The binder covers a largely helical surface of a bacterial antibiotic biosynthesis monooxygenase. The site joins two stretches that lie apart in the sequence, one helical and the other combining helix and loop, and it presents aliphatic side chains and prolines among acidic and basic residues.

The target sequence is: MLKRIWRGWTTPANADAYEELLRSTIFPGIKDRAIPGFVAIELLRRPLDTEVEFVTMMTFTDDNAVINFAGPSKEAVVPPAARKLLSRYETHAAQYELRIG

The binder is a nanobody whose starting sequence is: QVQLQESGGGLVQAGGSLRLSCTTSGFTISHEIMSWFRQAPGEEREFVGAITGSGGITDYADSVEGRFTISRDNAKNTFYLQMNSLKTEDTAVYYCARMLFGFFREDPGRYYDVWGQGTQVTVSS

Predicted structure:
Amino acid sequence: MLKRIWRGWTTPANADAYEELLRSTIFPGIKDRAIPGFVAIELLRRPLDTEVEFVTMMTFTDDNAVINFAGPSKEAVVPPAARKLLSRYETHAAQYELRIG
Amino acid sequence: QVQLQESGGGLVQAGGSLRLSCTTSGFTISHEIMSWFRQAPGEEREFVGAITGSGGITDYADSVEGRFTISRDNAKNTFYLQMNSLKTEDTAVYYCARMLFGFFREDPGRYYDVWGQGTQVTVSS
């Protein structure tokens, strides 16, 4: 099992809209594609001083499953609507092997 | 199979209005981000605007802000581009596209995985 972790940040004013975009559109759209080896997607949220931090955590069966989602480059693709709400975001996702879970 | 089909293009005088439709099949529009692009002869494809399938978020290019409105009808699997106060520089082939999720391809359209065939809009002076 692999975890793919990606971080983005919003202003406090945009935080709820960003979460709703992920809940209503982006996460359901990913699930609808029935990507081979995709297991789960989760969102974590943490307020900071001037921003709100979001962590998108995806679970895949193996490395081929990540490629099925993100392509051979495994590039983090940020939808235009999400980019409009994000103040900043990581250019690359981090990938981890799940050891204990 | 996933398909997009634009319609409603044509010839219109400057200052006029036109409404384009993008009919979709093979997927649930409410879970997608859908976009309009345009391409004039000899130019690269230009982003026009986007809408979430929930309708909660829209985004527009500066060149069309205030003149164009994107909307959708999820029951009809259709989204629309209402174009008002048309200018001759709006003359282009207009495309609808679905935002890419999942896997990436090498081509220039790596953010969008499905495109329509396009519909011509011509604005005369």
């Amino acid at each position: 099992m692999l975890k793919r972790i990606w971080r983005g940040w919003t202003t406090p004013a945009n935080a709820d809209a960003y979460e709703e975009l992920l809940r209503s559109t982006i996460f359901p759209g990913i699930k609808d594609r029935a990507i081979p080896g995709f297991v789960a997607i989760e969102l974590l949220r943490r307020p900071l001083d001037t921003e709100v931090e979001f962590v998108t955590m995806m679970t895949f069966t193996d490395d081929n499953a990540v490629i099925n989602f993100a392509g051979p480059s495994k590039e983090a693709v940020v939808p235009p609507a999400a980019r409009k709400l994000l103040s900043r975001y990581e250019t690359h996702a981090a990938q981890y092997e799940l050891r204990i879970g | 199979q996933v398909q997009l089909q634009e319609s409603g293009g044509g010839l219109v005088q400057a200052g006029g209005s036109l409404r384009l439709s993008c009919t979709t099949s093979g997927f649930t529009i409410s879970h997608e981000i859908m976009s309009w692009f345009r391409q004039a002869p000899g130019e690269e494809r230009e982003f026009v605007g986007a809408i979430t399938g929930s309708g909660g978020i829209t985004d527009y290019a500066d060149s069309v802000e205030g003149r164009f409105t994107i909307s959708r009808d999820n029951a009809k699997n259709t989204f629309y581009l209402q174009m008002n106060s048309l200018k001759t520089e709006d003359t282009a082939v207009y495309y609808c596209a679905r935002m890419l999720f999942g896997f990436f391809r090498e081509d220039p359209g790596r953010y969008y995985d499905v495109w329509g065939q396009g519909t011509q809009v011509t604005v005369s002076s």

Residues are numbered sequentially along each chain, without an antibody numbering scheme. Every judgment about binding, like every structure described, comes from a computed model of the interface and has not been measured. Each candidate is built on and compared with the baseline, the best design up to that point.

## E106Y in CDR3

The replacement E106Y is predicted to be deleterious. Binder E106 only grazes target P72, yet with tyrosine in its place the nanobody cannot be positioned reliably on the target. So marginal a contact does not explain the result. The starting design remains the baseline.

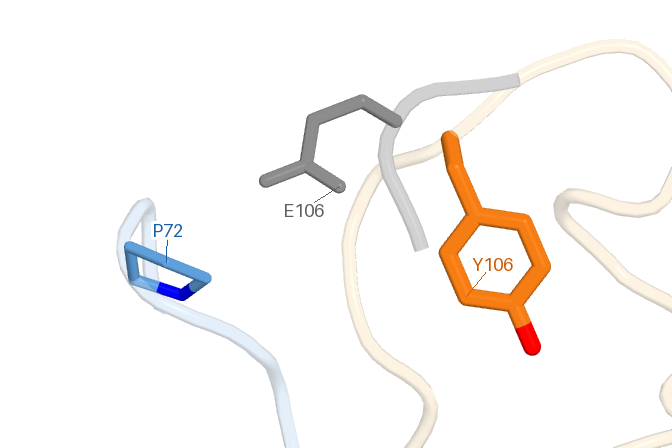
E106Y is shown near target P72, with the old side chain in gray, the new one in orange and the target in blue. Here and below, any dashes link polar atoms that lie close in one sampled model; the text counts only contacts that most of the models share.

## M99I in CDR3

M99I is disfavored by the calculation and is not kept. Binder M99 rests against target P79 and P80 and forms a backbone hydrogen bond to target R33. The isoleucine model is too uncertain for its contacts to be read, but a shorter, β-branched side chain may fit the prolines less readily than flexible methionine.

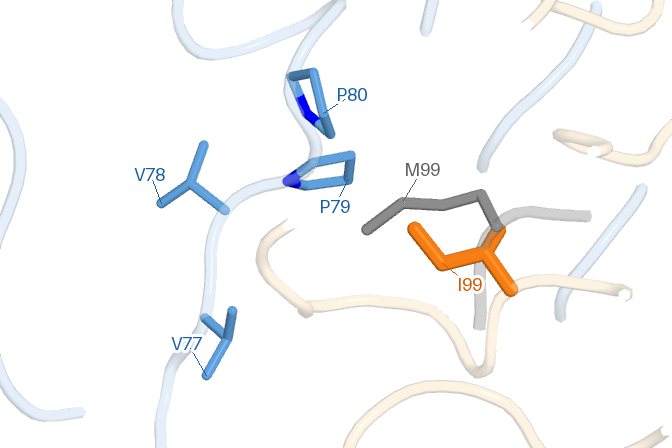
M99I is shown with target V77, V78, P79 and P80.

## E32Y in CDR1

E32Y is predicted to be strongly beneficial and becomes the baseline. Binder E32 forms a salt bridge with target R33, whereas the tyrosine only brushes target T25, G29 and D32.

The surroundings of target R33 also change. It gains packing from binder L100 and is no longer close to the like charge of binder R98, while losing its hydrogen bond to binder M99 and its packing with binder F101, which now meets target T25. The gain plausibly comes from this rearrangement, showing that a salt bridge is not always worth preserving.

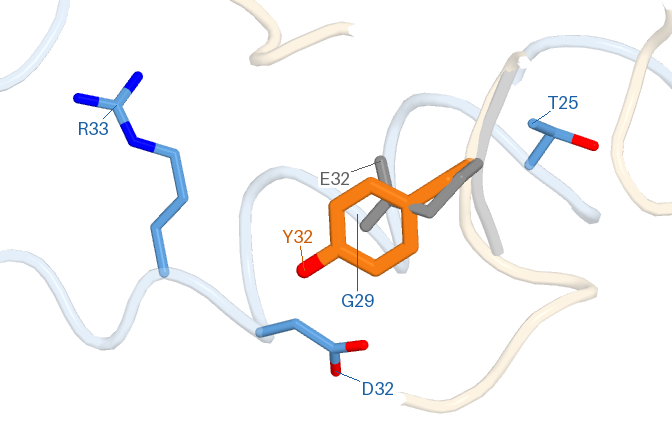
E32Y is shown with target T25, G29, D32 and R33.

## M99L in CDR3

The calculation disfavors M99L, so methionine stays. Binder M99 spans target P79 and P80, but leucine reaches only P79, and new packing of binder Y32 against target G29 does not compensate. Together with the isoleucine result, this suggests that a long, unbranched shape matters here in addition to hydrophobicity.

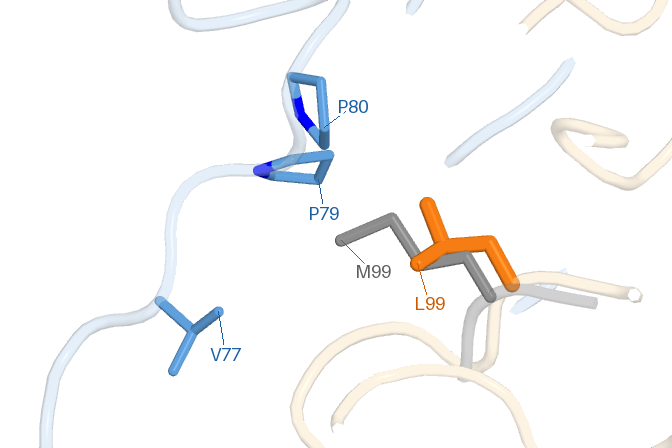
M99L is shown beside target V77, P79 and P80.

## H31N/G102P in CDR1 and CDR3

The pair H31N/G102P is predicted to be strongly deleterious and is set aside. Asparagine keeps the histidine's contact with target P28 but loses its packing and hydrogen bond with target D32, which bonds to binder Y32 instead. Proline packs against target F69, which glycine scarcely touches, while binder M99 loses target P79 and binder F101 loses target T25 and G29. Proline may distort CDR3 by restricting its backbone, although the effects of the two replacements cannot be separated.

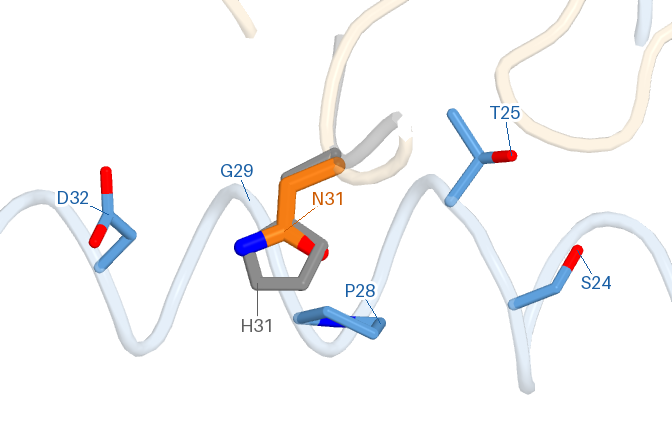
H31N is shown with target S24, T25, P28, G29 and D32.

## G55I in CDR2

G55I is favored by the calculation and is carried forward. Glycine makes no persistent contact, whereas isoleucine lies against target E20 and L21. Elsewhere, binder I33 gains packing with target P79, and binder F47 and A50 with target P80. The added side chain probably covers exposed nonpolar surface on the helix, formed by the leucine and the aliphatic stem of the glutamate, and may help the neighboring residues settle.

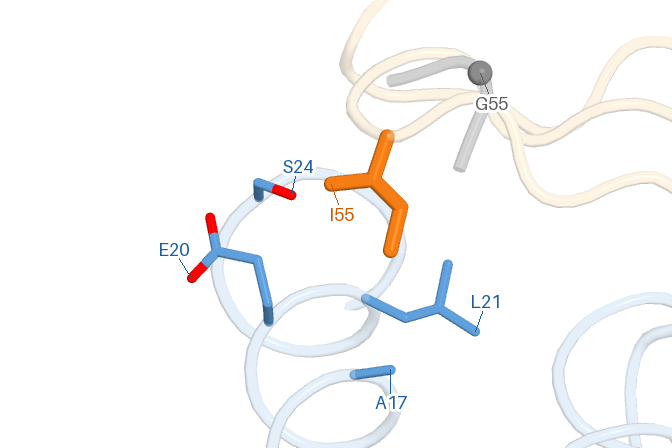
G55I is shown with target A17, E20, L21 and S24, the old binder superimposed on the new pose.

## I29F/F104G in CDR1 and CDR3

Together, I29F/F104G are predicted to be beneficial, and both enter the baseline. Binder position 29 has no lasting target contact before or after. Binder F104 also has none, but the glycine lightly meets target A70, E75 and V77.

In the adjoining loop, binder F103 exchanges its backbone hydrogen bond with target F69 for packing against target R33. Binder R105 gains a backbone hydrogen bond to target E75, and binder E106 a hydrogen bond to target S73. Glycine may let the loop reseat itself, but a contribution from I29F cannot be excluded.

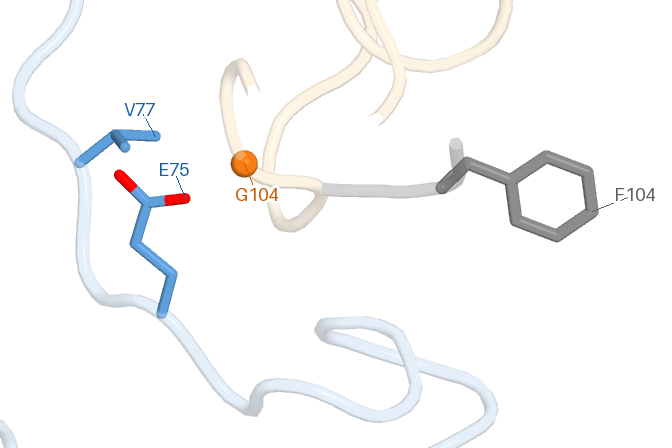
F104G is shown with target E75 and V77, the old binder superimposed on the new pose.

## F103V in CDR3

F103V is predicted to be neutral, and the baseline keeps phenylalanine. The ring contacts target R33, A70 and G71, while the valine variant instead makes a backbone-to-backbone hydrogen bond with target F69. The loop's hydrogen bonds to target S73 and E75 disappear, and binder S54 gains packing with target S24. These exchanges appear to balance.

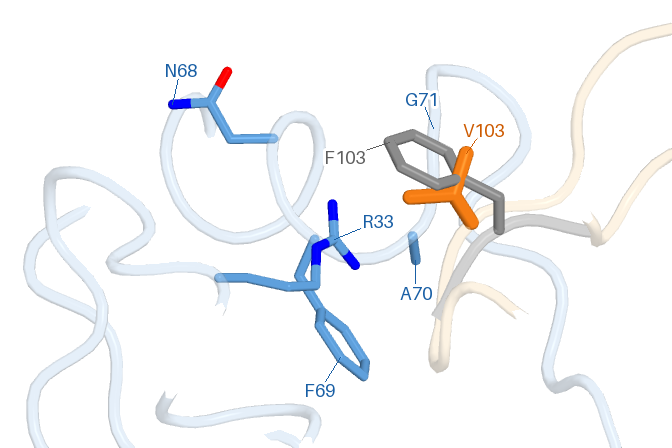
F103V is shown with target R33, N68, F69, A70 and G71.

## H31N/L100P in CDR1 and CDR3

The calculation strongly disfavors H31N/L100P, and neither replacement is kept. In the baseline, binder H31 engages target P28 and D32, and binder L100 lies against target R33. The candidate yields no dependable binding geometry. Both candidates containing H31N also place a proline in CDR3, so the cost of losing histidine alone remains unknown.

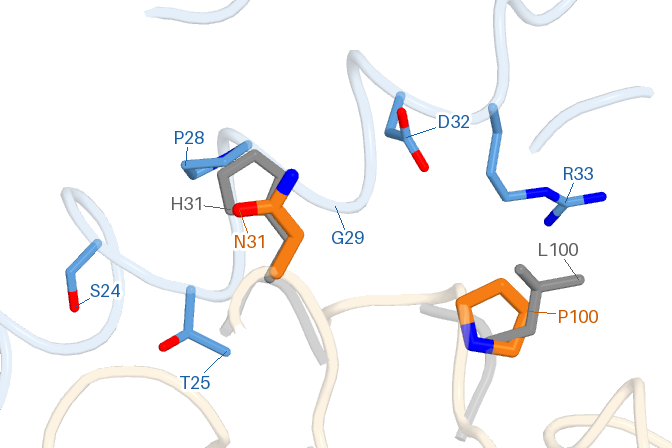
H31N/L100P is shown with target residues including P28, D32 and R33.

## S54Q/Y111I in CDR2 and CDR3

For S54Q/Y111I the predicted effect is neutral, leaving the baseline unchanged. Glutamine packs against target S24 in place of the serine's hydrogen bonds to target S24 and T25. Isoleucine gives up the tyrosine's contact with target V77, and binder E106 now touches target S73 without a hydrogen bond. These contacts seem negotiable, unless the two replacements offset each other.

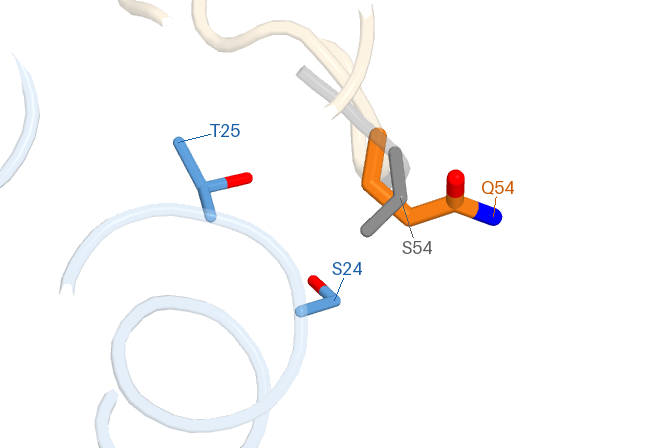
S54Q is shown beside target S24 and T25.

## L100N/R105S in CDR3

L100N/R105S is predicted to be deleterious and is not adopted. Asparagine trades the leucine's packing against target R33 for a hydrogen bond. Serine removes a positive charge near target R83, but loses the backbone hydrogen bond to target E75 and only skims the surface. Binder F103 also shifts from target A70 and G71 to F69. Lost nonpolar contact may outweigh the polar gains, though either replacement could be responsible.

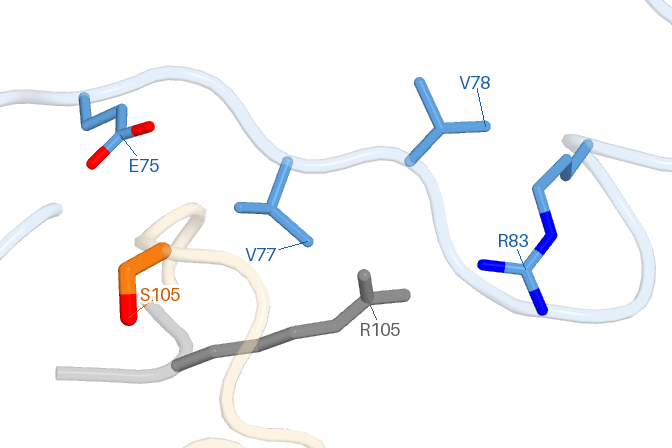
R105S is shown with target E75, V77, V78 and R83.

## G104Y in CDR3

G104Y is disfavored by the calculation, so glycine is retained. Despite its size, tyrosine makes only glancing contacts along target A70 to S73 and with E75. Binder R110 and Y111 gain polar contacts with target E75, but the hydrogen bonds of binder R105 and E106 are lost, and binder F103 regains its backbone bond to target F69. This resembles the arrangement with phenylalanine at position 104, supporting the inference that an aromatic residue here hinders the preferred loop conformation.

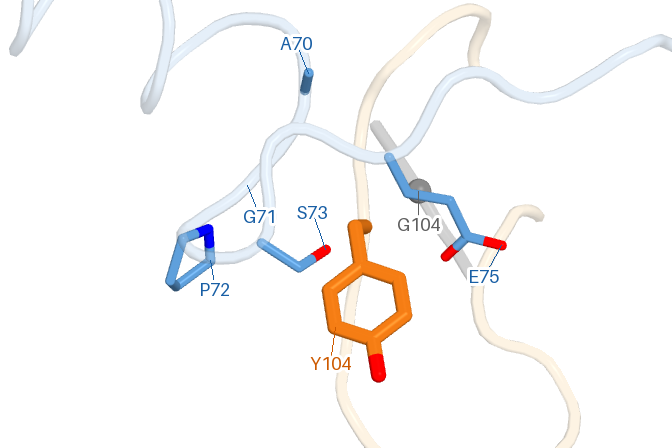
G104Y is shown with target A70 to S73 and E75, the old binder superimposed on the new pose.

## G102Y in CDR3

A strongly deleterious effect is predicted for G102Y, and the baseline stands. Binder G102 sits in light contact with target R33, F69, A70 and E75. Tyrosine packs against target F69, but binder F103 loses target R33 and G71, and binder R105 loses its backbone hydrogen bond to target E75. There seems to be little room for a side chain without displacing the loop, a reading consistent with the earlier G102P candidate.

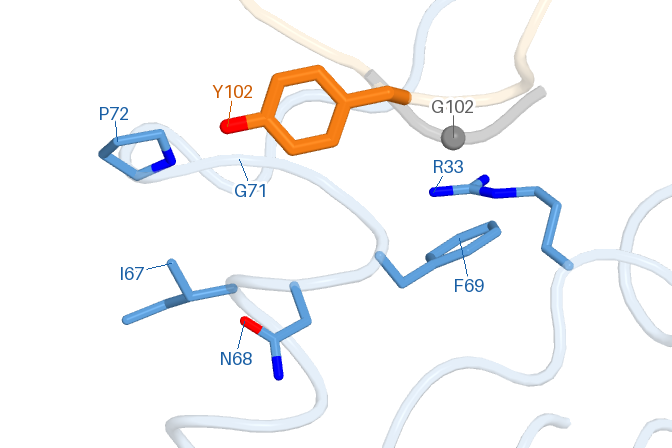
G102Y is shown with target residues including R33, N68, F69 and G71.

## F101V in CDR3

The calculation treats F101V as neutral, and phenylalanine stays. Valine preserves packing with target I26, I30 and P79 and the backbone hydrogen bond to target R33. Contact with target T25 is lost, as is the bond from binder E106 to target S73. A smaller hydrophobic residue apparently suffices for this patch.

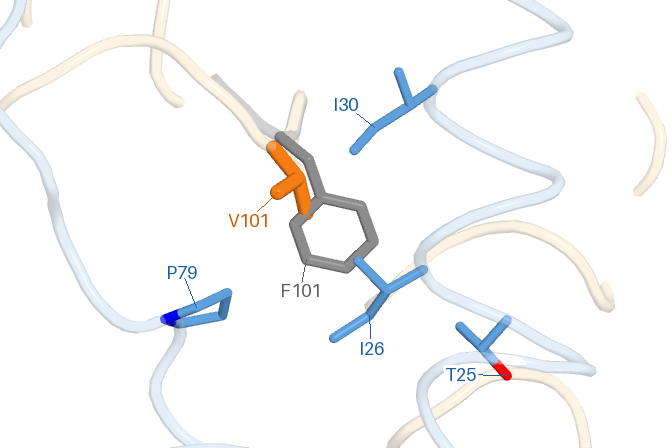
F101V is shown with target T25, I26, I30 and P79.

## T58D/Y111W in CDR2 and CDR3

T58D/Y111W is disfavored by the calculation and goes no further. Aspartate retains the backbone hydrogen bond to target K84 and adds a salt bridge to it, while tryptophan rests on target V77 as tyrosine does. Binder S54 also gains packing with target S24. The contacts do not account for the decline, and neither replacement is isolated.

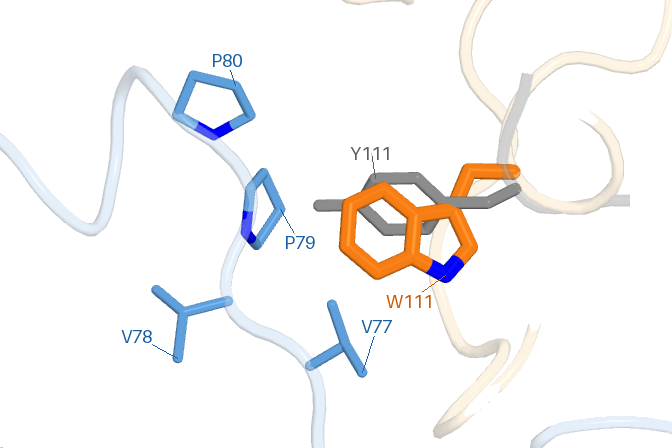
Y111W is shown with target V77, V78, P79 and P80.

## T58Y/D59W in CDR2

The candidate T58Y/D59W is predicted to be strongly deleterious and is discarded. Tyrosine loses the backbone hydrogen bond to target K84. Binder D59 packs against target P80 and forms a salt bridge with target R83, whereas tryptophan lies against target A81 and K84. Binder F47 also loses target P80, and binder S30 and S54 lose their backbone bonds to target T25. Such dispersed losses suggest that the added bulk shifts the whole binding face.

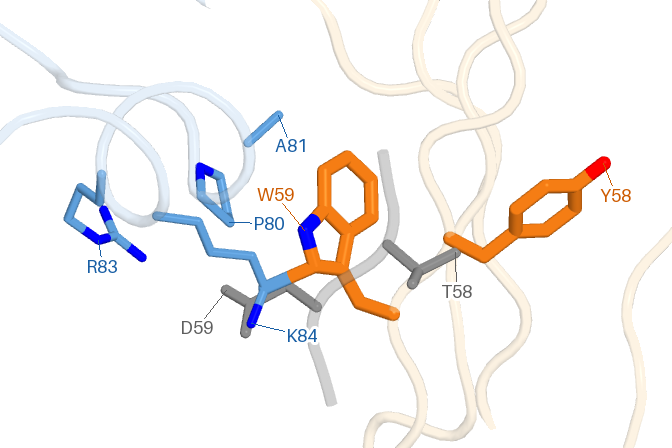
T58Y/D59W is shown with target P80, A81, R83 and K84.

## L100D in CDR3

L100D is strongly disfavored by the calculation, and leucine is kept. Aspartate still contacts target R33 and adds a salt bridge, and binder I33 gains target I26. However, binder F101 loses target T25, and binder F103 loses target A70 and G71. Stripping water from a carboxylate may cost more than the ion pair returns. The earlier asparagine candidate likewise fits a preference for nonpolar contact with this arginine.

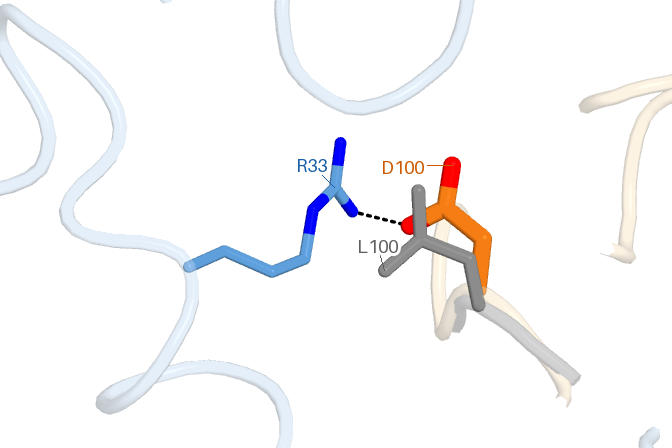
L100D is shown beside target R33.

## The resulting design and what the target favors

The best design carries I29F/E32Y/G55I/F104G. It is strongly favored over the start by the calculation, and its interface is predicted with confidence.

Its sequence is: QVQLQESGGGLVQAGGSLRLSCTTSGFTFSHYIMSWFRQAPGEEREFVGAITGSIGITDYADSVEGRFTISRDNAKNTFYLQMNSLKTEDTAVYYCARMLFGFGREDPGRYYDVWGQGTQVTVSS

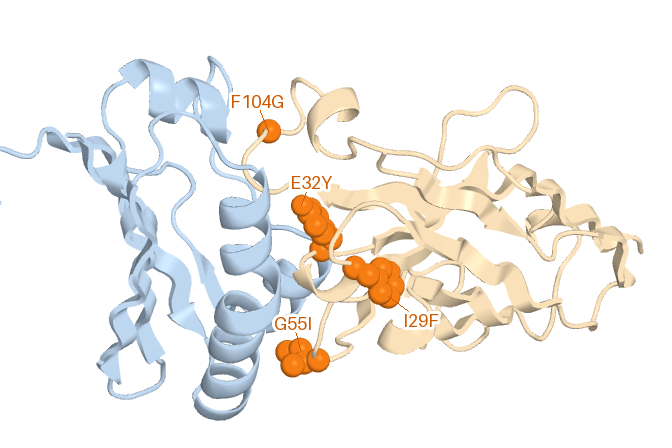
The final complex is shown with the target in pale blue, the binder in pale orange and the side chains that differ from the start as orange spheres.

The predictions favor a binder that covers the target's nonpolar surface with well-fitted side chains. These are isoleucine at position 55 against target E20 and L21, methionine at 99 across target P79 and P80, leucine at 100 along target R33, and phenylalanine or valine at 101 against target I26 and I30. They also favor tyrosine over glutamate at binder position 32, and glycine at 102 and 104, where CDR3 approaches the target closely.

Around these positions, binder H31, T58 and D59 make polar contacts with target D32, K84 and R83, respectively. They appear worth retaining, although the evidence comes only from paired replacements. Binder positions 54, 103 and 111 show some tolerance. The predictions disfavor branched residues at binder position 99, tyrosine at 102, 104 or 106, paired aromatics at 58 and 59, and the candidates with proline in CDR3. They also argue against simply matching charges: at both binder positions 32 and 100, an uncharged side chain is strongly preferred to an acid that forms a salt bridge with target R33.